The binder covers a surface made of two exposed strand edges and the largely hydrophobic patch between them, bordered by a helix and polar loops. This surface belongs to a DUF4279 domain-containing protein from Pseudomonadota, and the 70-residue minibinder pairs a strand with each edge.

Target sequence: MGIAEHSVVSFRIFGDGLVPSEVTSILGCEPTHSCAKGDIRVGPKTGNKYVEKTGLWSLAAEDRRPEDIPAQILEILGKFPEDPAVWAILRSRYTMDFFCGVFMGSSNDGLEFSPEVLGALSSRGISLSLDIYDPSED

Starting binder: VEIKIERYPASILARPVTDEYIVSLFRLDPKDDDDFRHYDSKTLYLELVFNKKTGKLTIFIAKSIEELFQ

In silico complex, binder last:
Amino acid sequence: MGIAEHSVVSFRIFGDGLVPSEVTSILGCEPTHSCAKGDIRVGPKTGNKYVEKTGLWSLAAEDRRPEDIPAQILEILGKFPEDPAVWAILRSRYTMDFFCGVFMGSSNDGLEFSPEVLGALSSRGISLSLDIYDPSED
Amino acid sequence: VEIKIERYPASILARPVTDEYIVSLFRLDPKDDDDFRHYDSKTLYLELVFNKKTGKLTIFIAKSIEELFQ
């Protein structure tokens, strides 16, 4: 079992009624990217206008080489309140996940999550979303 | 904890359960439709192993079923 070449991790909060400044105030941390449902985004290459289909609040961790998704999750969670009441409010209003981009380094790679990390996710109502890239031969 | 896989439809191959482990084995196929294009994605295999004694989750990712068990 090898270790993936690198990983990217972002925490994401989704909701049609999401107001980015409210989430920022609740979490005490600025996002990497946010938008409200209905925001207009202009495509940089085409000039086409896009209407955001839902609100989003996201925060990216520093990339890791080699992969260290658990460390990236803990890095992000360490910026937020631990108070369970905060997380109860968030999960009642929003859908939350960690987006995890996994870039395989071999034909056989492994990921490990401790009971502490799994417990931190489940107690907050946060899911894992894995996006696996196989960069082996083209 | 709920786990989702991006971009790959998954087919479950096995879910053995023992006194110490809960195991789920999946085959991830890139869709053979226009949405995925002829991207150089290939079939992947995932084995999720949850250790009931320690609470640890291990996810093995391989390009073939044989490599999963190495």

All structures and outcomes here come from a computer model, and none has been confirmed by experiment. Mutations are always in the binder. Each variant is compared with the parent sequence, the best design so far, which changes only when a variant improves on it.

## Variant 1: positions 6 and 63

What happens when E6V and K63T remove charges from the binder's loops?

Prediction: The pair is expected to enhance affinity and is carried forward. V6 gives up a salt bridge to target R12 and a hydrogen bond to S129, but still rests against target F99, L130 and D131. T63 trades a salt bridge with target D134 for contact with P135. Compact side chains may suit these partly nonpolar spots, though neither mutation is tested alone.

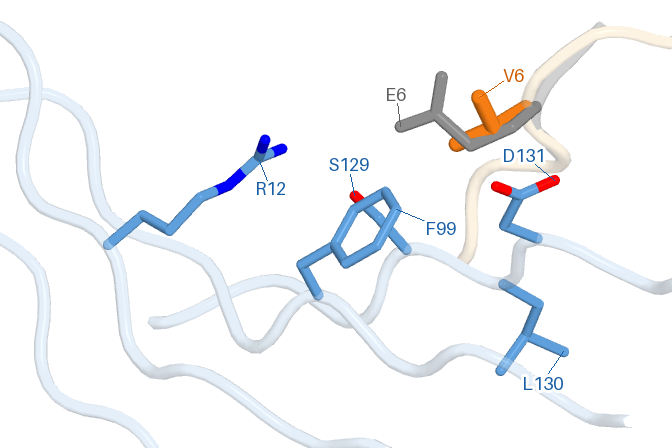
E6V beside target R12, F99 and L130, with the old side chain gray, the new one orange and target residues blue. Only one of the repeated predictions is pictured each time, with dashes for its possible hydrogen bonds; a bond that most other predictions lack is treated as absent in the text.

## Variant 2: three methionines

How does the binder fare with V1M, E47M and K56M?

Prediction: It is superior by the score and becomes the parent sequence. Binder M1 keeps contact with target L121 and S122 but leaves L118. In strand 5, M56 lies against target S114 instead of pairing with E112, while M47 makes no lasting target contact. The credit cannot be divided among them.

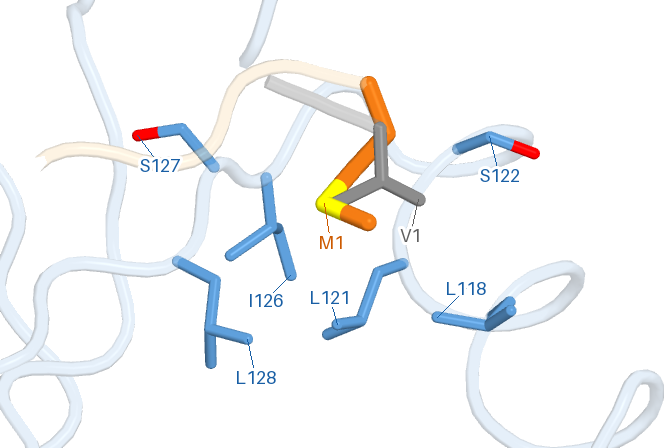
V1M near target L118, L121 and S122.

## Variant 3: positions 38 and 67

Do H38D, in a loop, and E67L, in helix 2, make a difference?

Prediction: They look harmless but bring no gain. D38, like H38, has no stable target partner. L67 replaces a hydrogen bond to target S107 with packing against S107 and N108, possibly an even trade.

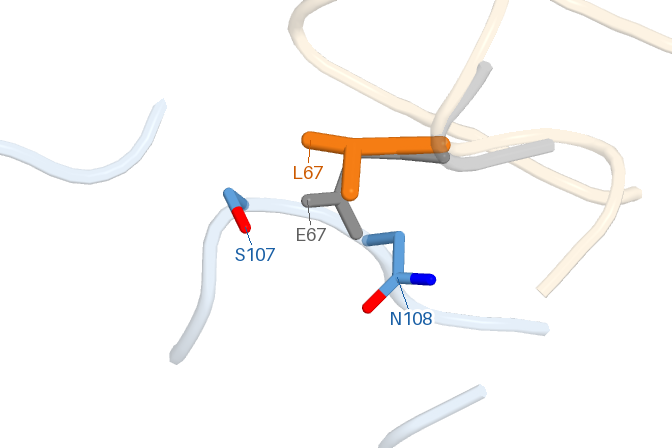
E67L beside target S107 and N108.

## Variant 4: strands 4 and 5

What do L44I, I59S and F60M do together?

Prediction: They are expected to reduce affinity sharply. S59 keeps its backbone bond to target L111 but no longer reaches F113, and I44 loses target M104. Binder M60 still meets target M1. Thinner hydrophobic packing is the likely cost.

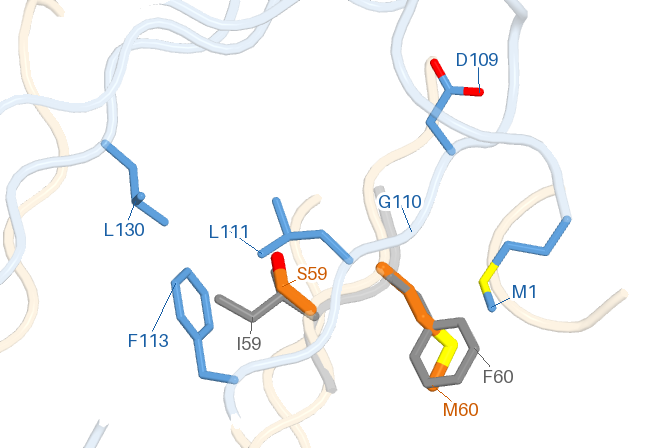
I59S and F60M with target M1, L111 and F113.

## Variant 5: positions 2, 44 and 61

Where do the strand mutations E2A, L44Y and I61L lead?

Prediction: This variant is inferior by the score. A2 preserves backbone pairing, Y44 adds target Y133 and a hydrogen bond to D134, and L61 adds target V102. Meanwhile, target D134 switches from binder K42 to S41. The new shapes may fit less comfortably, but the contacts give no clear reason.

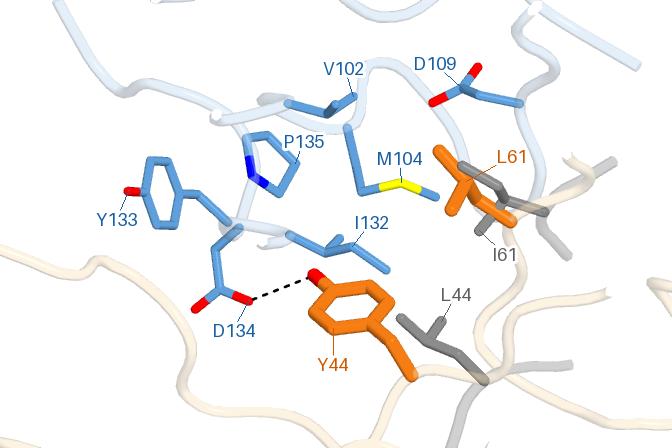
I61L and L44Y among target V102, M104, I132 and D134.

## Variant 6: positions 2, 61 and 67

How does the interface respond to E2M, I61K and E67H?

Prediction: The design is less likely to bind, by the model. K61 finds a salt bridge with target D134 but abandons L111 and I132. H67 loses hydrogen bonds to target S107 and N108, while M2 picks up target S127. A charge at position 61 is plausibly a poor substitute for nonpolar packing.

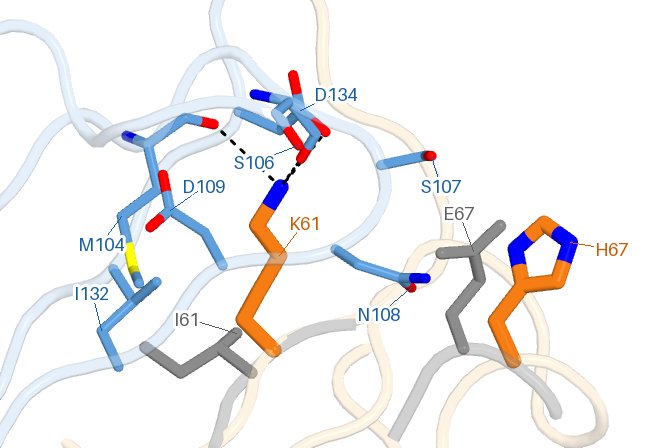
I61K and E67H near target M104, N108, I132 and D134.

## Variant 7: positions 50, 62 and 63

What follows from F50I, A62I and T63D?

Prediction: The combination is very harmful in the model. I50 loses a faint contact with target L118, I62 only grazes target N108 where alanine sat against it, and D63 loses target P135. Binder K42 and L44 also let go of target D134 and I132, respectively. Extra bulk or charge at the end of strand 5 may unsettle this region.

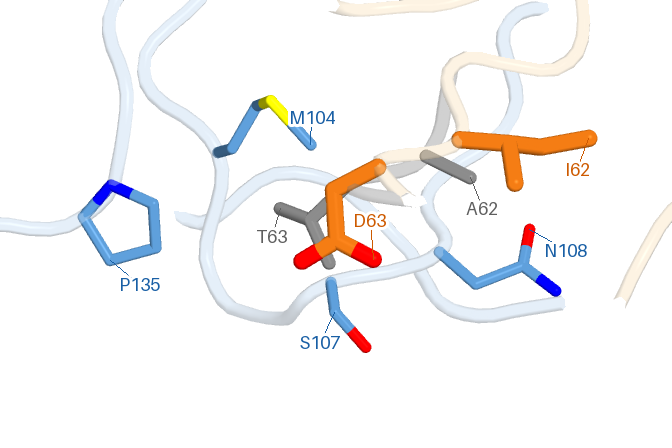
T63D and A62I with target S107, N108 and P135.

## Variant 8: positions 20 and 67

What if E67L is paired with E20D?

Prediction: Expected affinity hardly moves. Loop position 20 engages the target with neither acid, and L67 again swaps a hydrogen bond for packing on target S107 and N108.

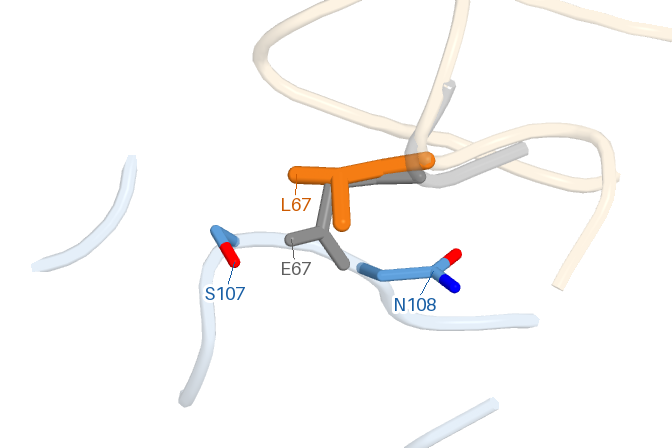
E67L against target S107 and N108.

## Variant 9: polar residues in strand 5

How do M56Q and F60T compare with the parent sequence?

Prediction: They come out about level. Q56 exchanges packing on target S114 for hydrogen bonds to E112 and the F113 backbone, and T60 still touches target M1. Both positions appear to accept polar side chains.

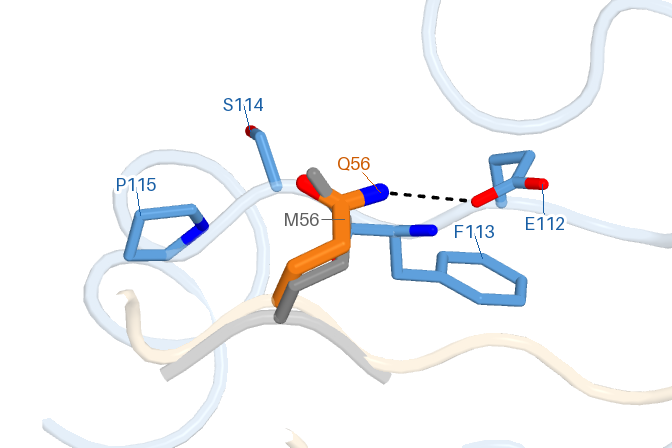
M56Q beside target E112, F113 and S114.

## Variant 10: positions 59 and 67

What is the effect of I59R with E67S?

Prediction: Binding becomes far less likely, by the model, which cannot place the binder reliably. In the parent sequence, I59 lies against target F113 and E67 hydrogen bonds to target S107. Burying arginine's charge is the likelier problem, though there are no dependable new contacts to check.

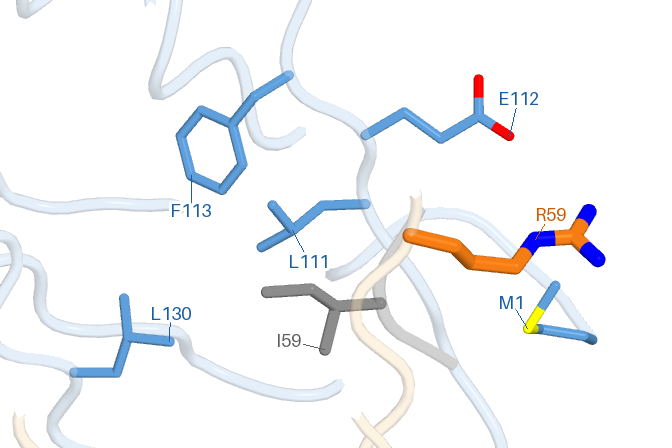
I59R with target L111, F113 and L130.

## Variant 11: strands 2 and 3

Do P9R and F26Y matter?

Prediction: Together they are predicted to be helpful, and both join the parent sequence. Neither position holds a contact with the target before or after, and binder V6 and K42 lose some packing. An effect on the binder's own fold is possible, since proline fits strands poorly, but the contacts do not explain the gain.

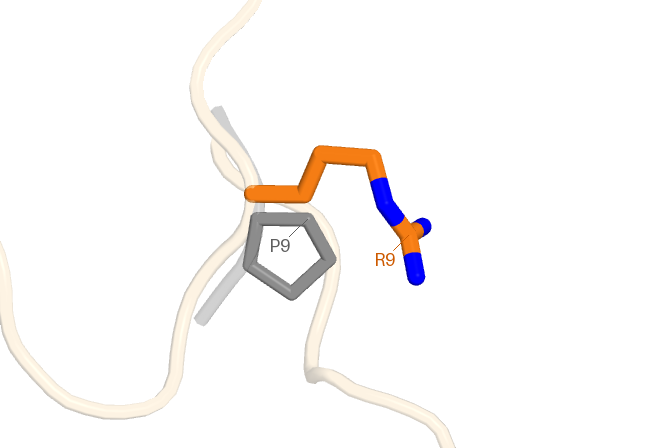
P9R, with no target residue close enough to draw.

## Variant 12: positions 3 and 62

What do I3E and A62P do to the two pairing strands?

Prediction: A large loss of affinity is expected, and no trustworthy bound arrangement emerges. Glutamate puts a charge where I3 meets target L128 and L130, while proline may distort the backbone beside target N108. Either could be responsible.

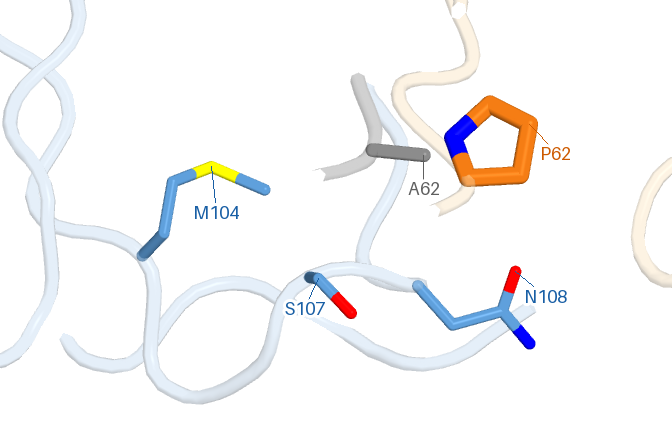
A62P near target M104, S107 and N108.

## Variant 13: positions 42 and 67

How does the loop mutation K42R combine with E67L?

Prediction: The variant is comparable to its parent by the score. R42 turns a glancing contact with target D134 into a salt bridge, while L67 loses the hydrogen bond to target S107. Exposure to water may limit the bridge's value.

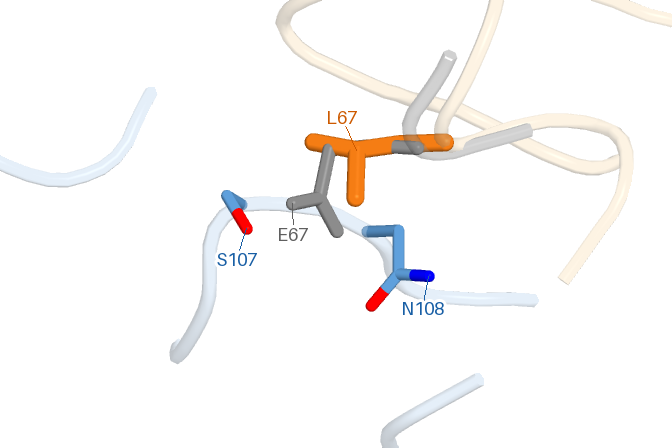
E67L next to target S107 and N108.

## Variant 14: positions 33, 42 and 67

Does D33S, in helix 1, change things alongside K42R and E67L?

Prediction: The set is essentially neutral. S33 stays off the interface and L67 behaves as before. R42 pairs with target D134 and D138, while binder I61 slips off target L111.

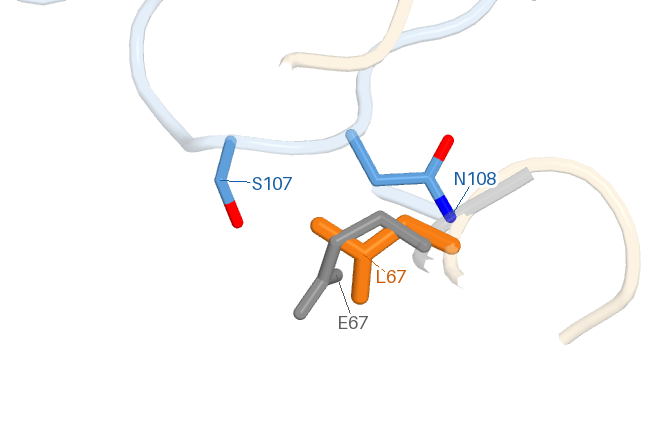
E67L alongside target S107 and N108.

## Variant 15: positions 38 and 42

What about the loop mutations H38D and K42R?

Prediction: Binding is about as likely as before, by the model. D38 finds no regular target partner and R42, like the lysine, only brushes target D134, so its salt bridge seems inconsistent.

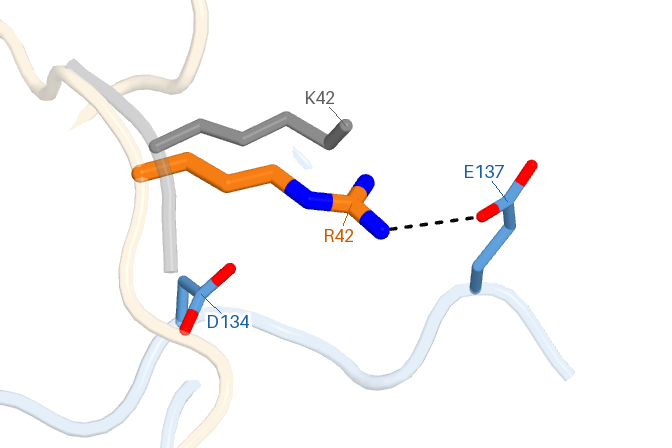
K42R near target D134 and E137.

## Variant 16: positions 8 and 28

How do Y8Q and L28E, in strands 2 and 3, fare?

Prediction: The result is far inferior by the score. Both positions lose a light touch on target I132. Binder M56 and E67 also shed packing, while binder M1 and L46 gain some. These small shifts hardly explain the drop; the polar replacements may disrupt the binder's own hydrophobic packing.

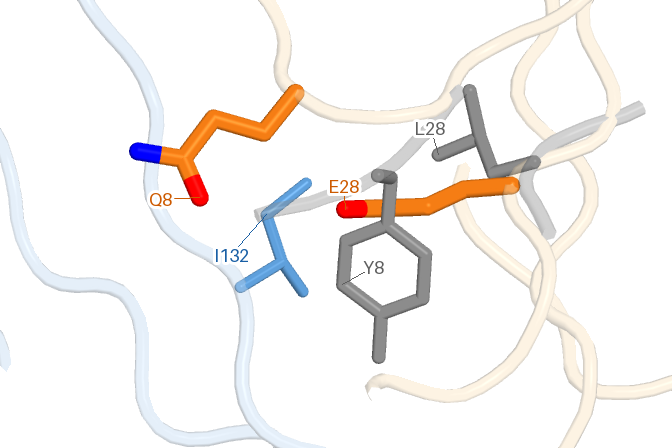
Y8Q and L28E with target I132.

## Variant 17: positions 57 and 62

What comes of L57V and A62D in strand 5?

Prediction: They are expected to reduce affinity. The shorter V57 keeps its backbone bond to target F113 but stops packing against it. D62 still meets target N108, although binder E67 loses its bond there and binder I61 leaves target L111. Both lost reach and added charge may contribute.

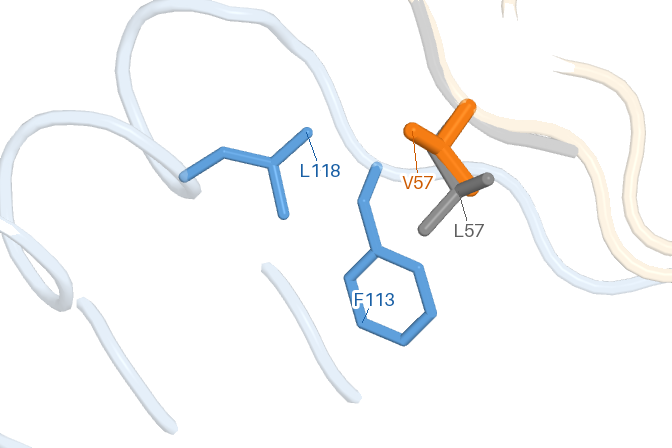
L57V beside target F113 and L118.

## What this target wants

The best design is variant 11, which carries V1M, E6V, P9R, F26Y, E47M, K56M and K63T. It is far superior to the start by the score, and its interface is modelled with confidence.

Final binder: MEIKIVRYRASILARPVTDEYIVSLYRLDPKDDDDFRHYDSKTLYLMLVFNKKTGMLTIFIATSIEELFQ

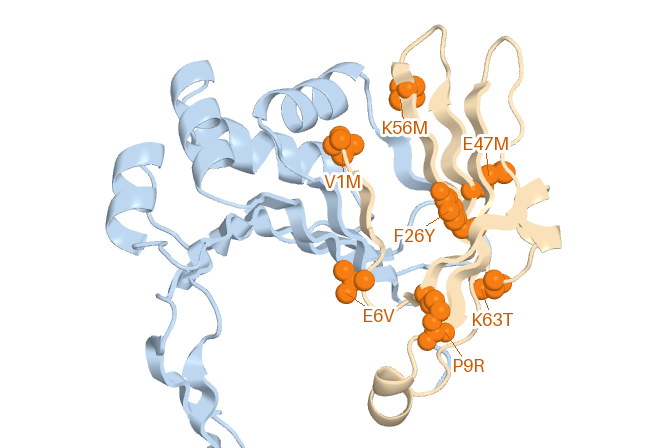
The final complex, with the target pale blue, the binder pale orange and side chains that differ from the start as orange spheres.

The predictions favor backbone pairing along both target edges, with binder residues 2 to 6 beside target L128 and L130, and strand 5 beside target D109, L111 and F113. Hydrophobic side chains fill the space between. Binder I3 and I5 cover target L130, binder L57 and I59 reach target F113, and binder L44 and I61 meet target M104 and I132.

At the margins, the preferred design has compact V6, A62 and T63, while binder positions 56 and 60 tolerate polar residues and 67 accepts leucine. Extra salt bridges to target D134 bring no evident benefit. Because the mutations come in groups, individual blame is uncertain, but the predictions favor keeping Y8 and L28 and avoiding charge at 3, 59 and 61, shorter side chains at 57 and 59, and bulk, charge or proline at 62.